Designing a nanobody against a tail connector protein

The target is a tail connector protein, or possibly one domain of it, and the site is a helical surface with both hydrophobic and charged side chains. The binder is a nanobody, numbered sequentially along its chain and not by an antibody scheme. All structures and binding outcomes here come from computer prediction, not from measurement.

Target sequence: MIEDVGTIITGATGYSVPPEDESLLKYLWDSEGVRIKNDTNHDEVPEELDGLQTRRAAAQYIKLKKKAILGDEGVQVAKSIKEGDVSVELTGETDSERLDFLYGIWMDDRGETACFRRLRW

Starting nanobody: QVQLQESGGGLVQAGGSLRLSCVASGRTGSIYASVWFRQAPGKERKFVAAIGDEKTYYAESVKGRFTISRDNAKNTVHLQMNSLKPEDTAVYYCHSFFYGDGPDYWGKGTQVTVSS

At the start, the binder's Ala33, Val35, Ala50, Tyr57 and Phe97 gather around the target's Tyr27. Framework residues Phe37 and Trp106 rest on the target's Leu64, and Phe47 on its Ser23 and Leu24. Each trial is compared with the parent sequence, meaning the best design so far.

What does D53R do in CDR2? The variant is predicted to bind far worse. The binder's Asp53 only grazes the target's Val34, and with arginine the complex cannot be placed reliably. The edit reverses a charge and adds length, but so faint a contact does not explain the loss.

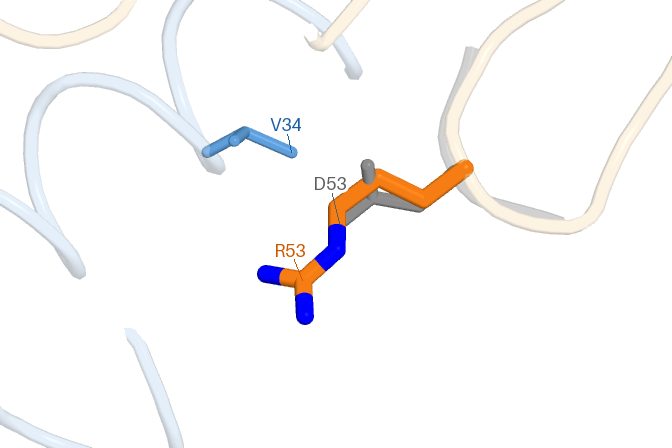
D53R near the target's Val34, with the old side chain in gray, the new one in orange and the target in blue. These views use one predicted model apiece and draw its polar contacts as dashes; the text counts only contacts that most of the models share.

How does V35Y fare in CDR1? Computed binding drops sharply. The binder's Val35 lies against the target's Tyr27, whereas the tyrosine variant has no dependable pose. A space that suits valine may be too tight for an aromatic ring.

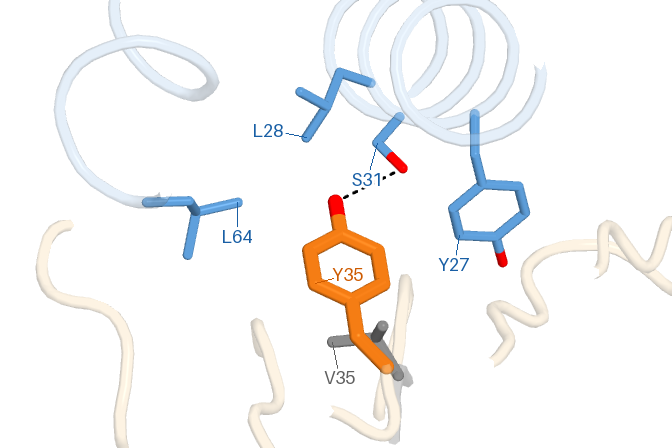
V35Y with the target's Tyr27, Leu28, Ser31 and Leu64.

What happens with V35I+K55Y? The modelled interaction gets weaker, and the binding geometry becomes uncertain. Isoleucine enlarges the side chain touching the target's Tyr27, while tyrosine cannot make the salt bridge that CDR2's Lys55 forms with the target's Asp30. Either edit could be responsible.

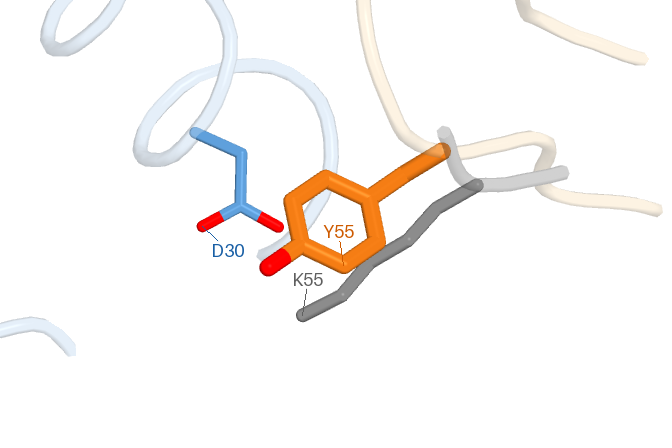
K55Y beside the target's Asp30.

Next comes Y32Q+A50L: what is the result? This is expected to be a much weaker binder, with no clear placement. In the parent sequence, CDR1's Tyr32 covers the target's Ser31, Val34 and Arg35, hydrogen bonding to the arginine, and CDR2's Ala50 touches the target's Tyr27. Leucine may crowd that ring, but its effect cannot be separated from the glutamine's.

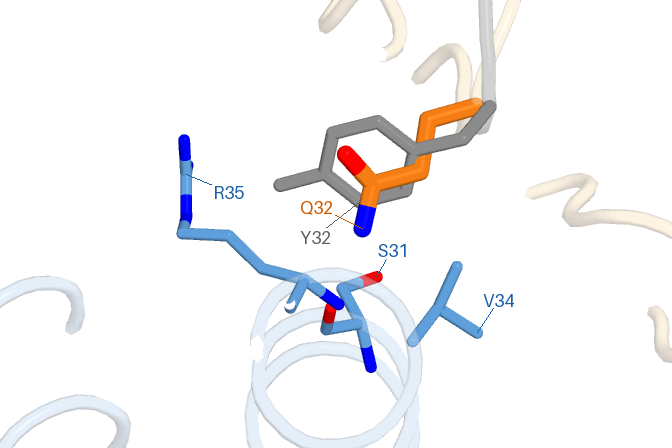
Y32Q, laid onto the parent's pose, with the target's Ser31, Val34 and Arg35.

What follows from the aromatic swaps Y57H+F97Y? Predicted binding is far worse, and no convincing complex emerges. CDR2's Tyr57 rests on the target's Lys26, Tyr27 and Asp30 and hydrogen bonds to the aspartate, which the shorter histidine may fail to reach. Meanwhile, a hydroxyl is added to CDR3's Phe97, another neighbor of the target's Tyr27.

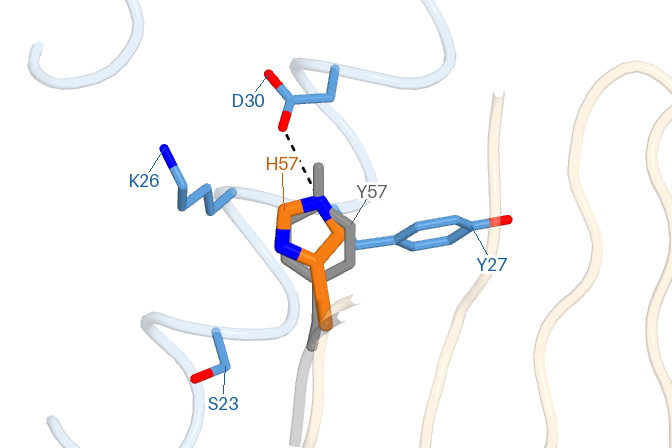
Y57H with the target's Ser23, Lys26, Tyr27 and Asp30.

How does the interface respond to A50R+F97G? The modelled interaction gets much weaker, leaving the pose unresolved. Both original side chains touch the target's Tyr27. One edit puts a long, charged group where a methyl sat, and the other removes a ring, so crowding and lost packing are both possible.

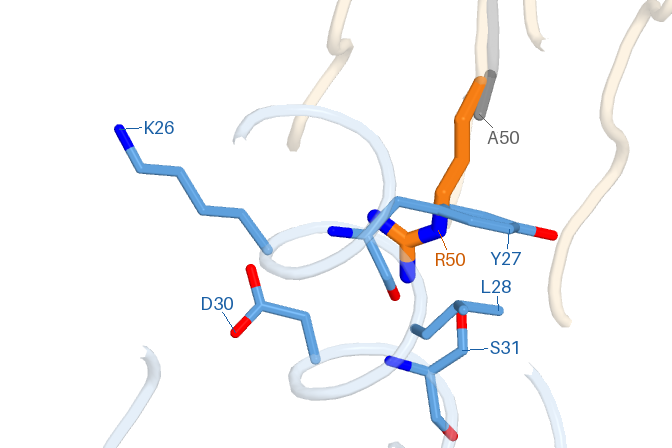
A50R, laid onto the parent's pose, with the target's Lys26, Tyr27, Leu28, Asp30 and Ser31.

What if two earlier edits are combined as A50L+D53R? Computed binding goes down. The parent's contact with the target's Tyr27 through Ala50, and its faint one with Val34 through Asp53, give way to an uncertain pose. The loss is smaller than with D53R alone, which the contacts do not explain.

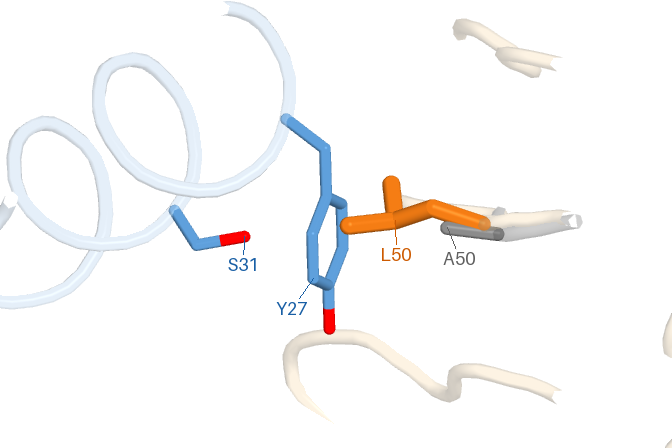
A50L, laid onto the parent's pose, near the target's Tyr27 and Ser31.

What is the effect of Y32L+D53N? The variant is predicted to bind better and becomes the parent sequence. Neither Leu32 nor Asn53 keeps a steady contact, so Tyr32's packing and its hydrogen bond to the target's Arg35 are gone. The binder's Tyr99, in CDR3, now lies against Arg35 instead. A smaller residue 32 may make room for it, though removing a negative charge at 53 could also matter.

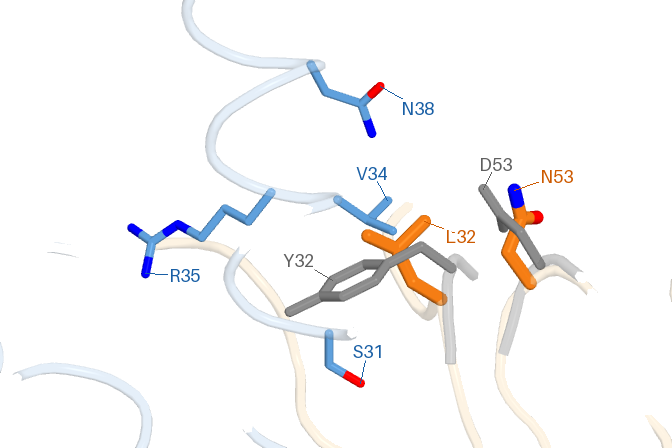
Y32L+D53N with the target's Ser31, Val34, Arg35 and Asn38.

Starting from this parent, how does L32R+Y57L do? It is expected to be a far weaker binder, and its position cannot be pinned down. Leu32 has no lasting contact to lose, although arginine could be repelled by the target's nearby Arg35. Leucine at 57 has neither the ring that rests on the target's Lys26 and Tyr27 nor the hydroxyl that can bond to Asp30.

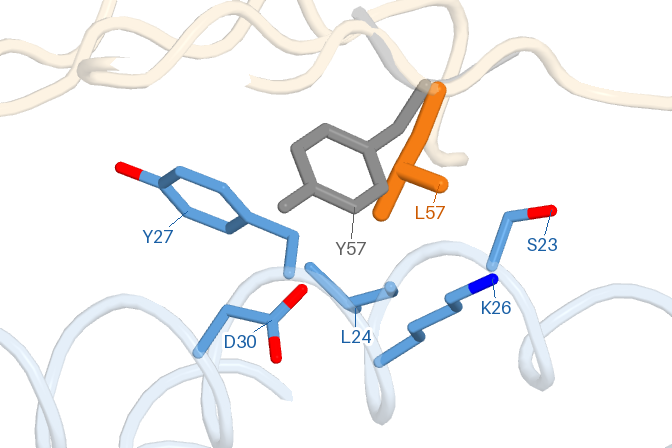
Y57L, laid onto the parent's pose, with the target's Ser23, Leu24, Lys26, Tyr27 and Asp30.

What comes of A50V+F97Q? Computed binding falls steeply, with no trustworthy pose. The binder's Phe97 by now lies against the target's Tyr27, Leu28, Gln60 and Leu64, and glutamine replaces its ring with a polar amide. Valine also adds a branch where Ala50 meets the target's Tyr27, so the cause remains open.

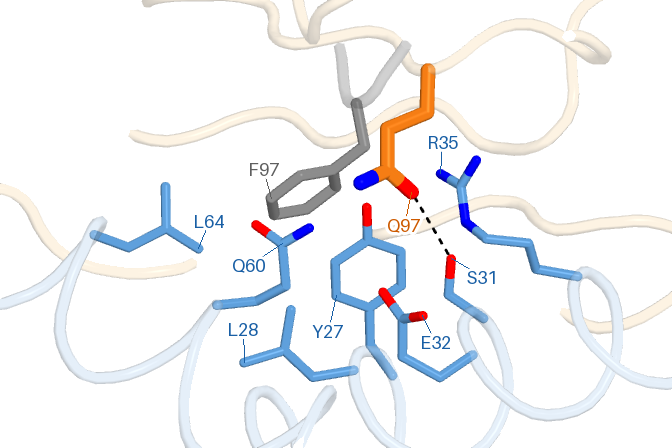
F97Q with the target's Tyr27, Leu28, Ser31, Glu32, Arg35, Gln60 and Leu64.

And what of L32I+Y57Q? The modelled interaction becomes much weaker, and the placement is again doubtful. The first edit only reshapes a side chain with no steady contact. The second looks the likelier cause, since glutamine can hydrogen bond but offers no ring to the target's Lys26 and Tyr27.

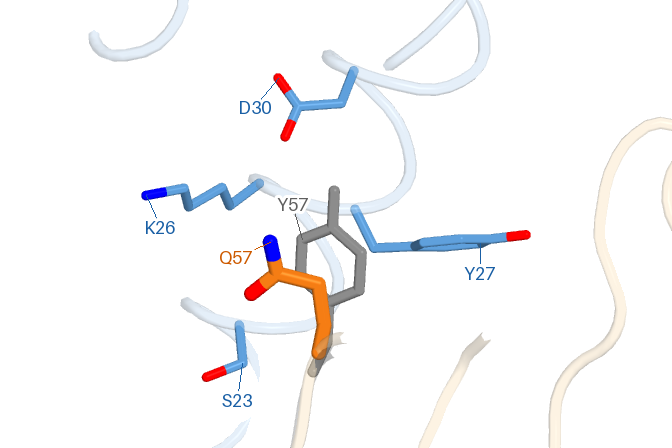
Y57Q with the target's Ser23, Lys26, Tyr27 and Asp30.

Where does Y57W+Y99D lead? This pair is predicted to bind worse. The binder's Trp57 still covers the target's Lys26, Tyr27 and Asp30, but the hydrogen bond to Asp30 is absent. Asp99 merely brushes the target's Asn38, losing Tyr99's contact with Arg35. A large ring at 57 seems able to preserve the packing, and either lost interaction could explain the decline.

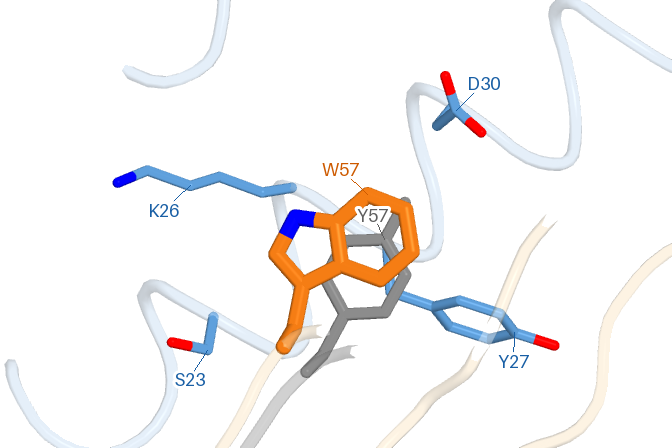
Y57W with the target's Ser23, Lys26, Tyr27 and Asp30.

What does G102P do in CDR3? Computed binding stays about the same, and the parent sequence is kept. Gly102 has no regular partner, and proline only skims the target's Lys63. The binder's Tyr57 gains packing on the target's Asp30, and its Asp104 on Lys63, to no net benefit. The loop apparently tolerates a stiffer backbone here.

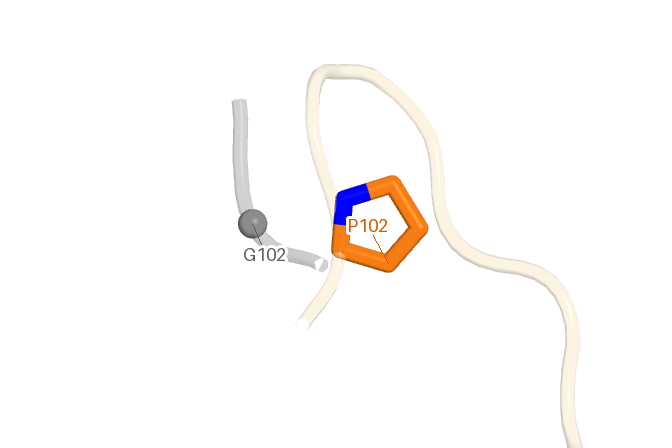
G102P, with no target residue close enough to be drawn.

How does K55Y+Y99N compare with the parent sequence? It is expected to be a much weaker binder and lacks a reliable pose. The edits remove the charge that pairs with the target's Asp30 and the ring that rests on its Arg35. Their separate costs are unknown.

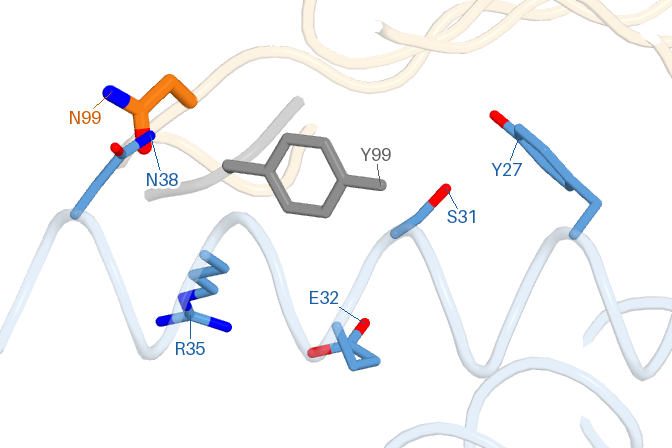
Y99N, laid onto the parent's pose, with the target's Tyr27, Ser31, Glu32, Arg35 and Asn38.

What happens with K55R alone? The variant is predicted to bind far worse. Lys55 forms a salt bridge with the target's Asp30, and although arginine keeps the positive charge, no well-defined complex results. Its broader tip may fit poorly in this parent, but the contacts do not show why.

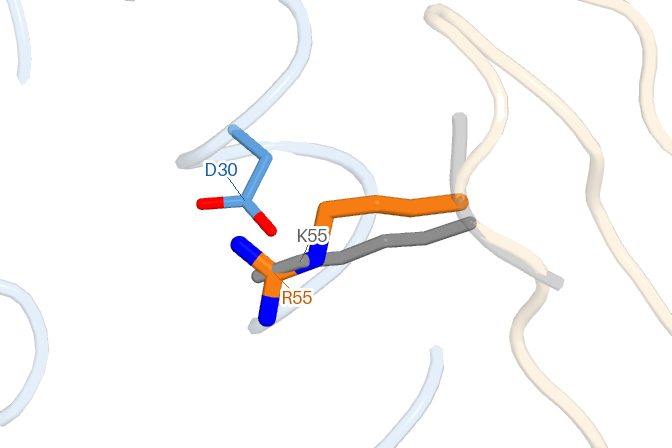
K55R beside the target's Asp30.

What do the CDR2 edits G52F+Y57K bring? Computed binding goes down a long way, and the pose is unsettled. Gly52 sits at the fringe of the target's Tyr27, where phenylalanine may find little room. Lysine at 57 could in principle pair with the target's Asp30, but it gives up the ring that rests on Lys26 and Tyr27.

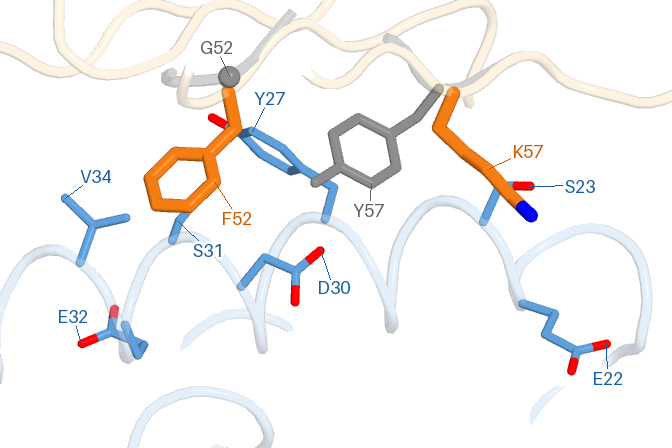
G52F+Y57K, laid onto the parent's pose, with the target's Glu22, Ser23, Tyr27, Asp30, Ser31, Glu32 and Val34.

How does F97D turn out? The modelled interaction gets stronger, and this becomes the parent sequence. Phe97 lay on the target's Tyr27, Leu28, Gln60 and Leu64, whereas Asp97 hardly reaches Tyr27. The binder's neighboring Phe98 now takes up contact with Tyr27 and Leu28. Its Tyr57 also gains packing on the target's Asp30, while its Tyr99 leaves Arg35. CDR3 appears to rearrange so that another ring serves the same patch. Tyrosine, glycine and glutamine at 97 each came with a second edit, so whether they could do likewise is unknown.

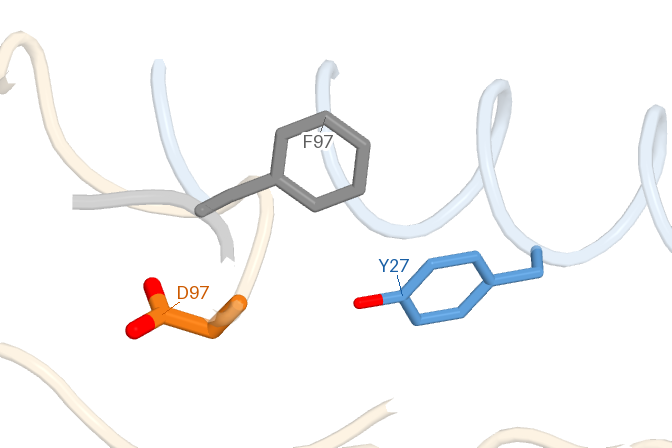
F97D near the target's Tyr27, with the old binder laid onto the new pose.

With Asp97 in place, what does I51V+K55R do? This variant is expected to be a stronger binder and is carried forward. In CDR2, Ile51 had no steady contact, and Val51 lightly touches the target's Tyr27. Lys55's salt bridge is lost, with Arg55 only brushing the target's Lys26 and Asp30, while the binder's Asn53 settles against the target's Val34. K55R alone lowered predicted binding earlier, so its effect seems to depend on context, perhaps Val51 or the altered CDR3.

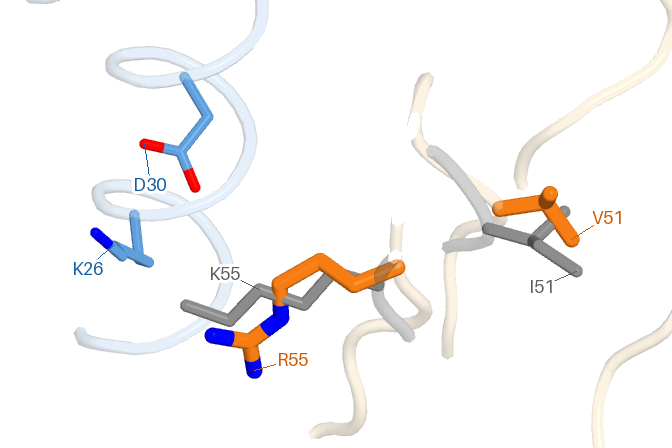
I51V+K55R with the target's Lys26 and Asp30.

What is the outcome of S34E+R55A? Computed binding goes down, so the parent sequence stands. CDR1's Ser34 grazed the target's Tyr27 and Arg55 its Lys26 and Asp30, but neither replacement holds a contact. The binder's Leu32 gains the target's Val34 and Arg35, and its Ala33 gains Tyr27. However, Asn53 leaves Val34, and Phe98 loses both its packing and its backbone hydrogen bond with Tyr27. These indirect losses probably outweigh the gains, though neither edit can be singled out.

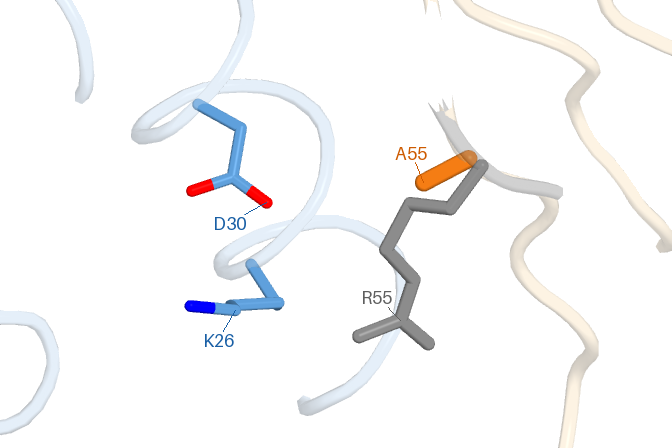
R55A with the target's Lys26 and Asp30.

The best design carries Y32L+I51V+D53N+K55R+F97D. It is predicted to bind far better than the starting nanobody, and its modelled interface is a confident one.

Final nanobody: QVQLQESGGGLVQAGGSLRLSCVASGRTGSILASVWFRQAPGKERKFVAAVGNERTYYAESVKGRFTISRDNAKNTVHLQMNSLKPEDTAVYYCHSDFYGDGPDYWGKGTQVTVSS

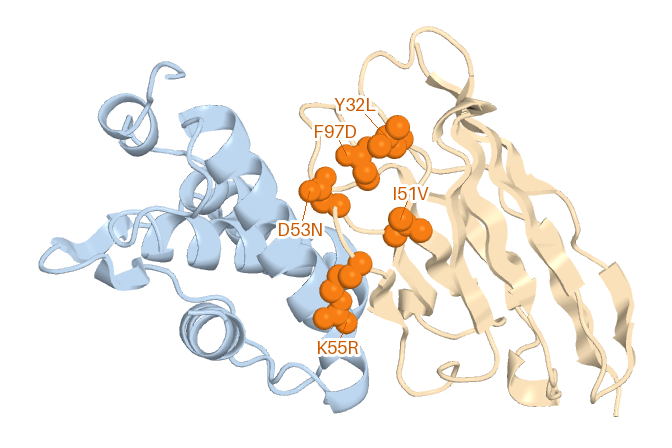
The final complex, with the target in pale blue, the binder in pale orange and the side chains that differ from the start as orange spheres.

The predictions favor a binder built around the target's Tyr27. Small side chains at binder positions 35 and 50 meet this ring, and tyrosine at 57 packs beside it while hydrogen bonding to the target's Asp30. CDR3 supplies a ring for the target's Tyr27, Leu28, Gln60 and Leu64, best from Phe98 with aspartate at 97. Nearby, the binder's Asn53 touches the target's Val34, and its Tyr99 covers Ser31 and Val34.

The framework aromatics remain in place, though no trial tests them: Phe37 and Trp106 on the target's Leu64, and Phe47 on its Ser23 and Leu24. Opposite charges also pair up, with the binder's Glu44, Lys46, Asp101 and Asp104 meeting the target's Lys65, Glu20, Arg35 and Lys63, respectively, although Glu44 also sits near the like-charged Glu20. The binder's backbone hydrogen bonds at 45, 58, 98 and 100 reach the target's Lys65, Ser23, Tyr27 and Arg35 in turn.

The predictions disfavor extra bulk at 35 and 50, arginine at 53, and replacing Tyr57 or Tyr99, although much of that evidence comes from paired edits. They do not require the original ring at 32 or the salt bridge from 55, and arginine at 55 is favored only in the company of Val51 and Asp97.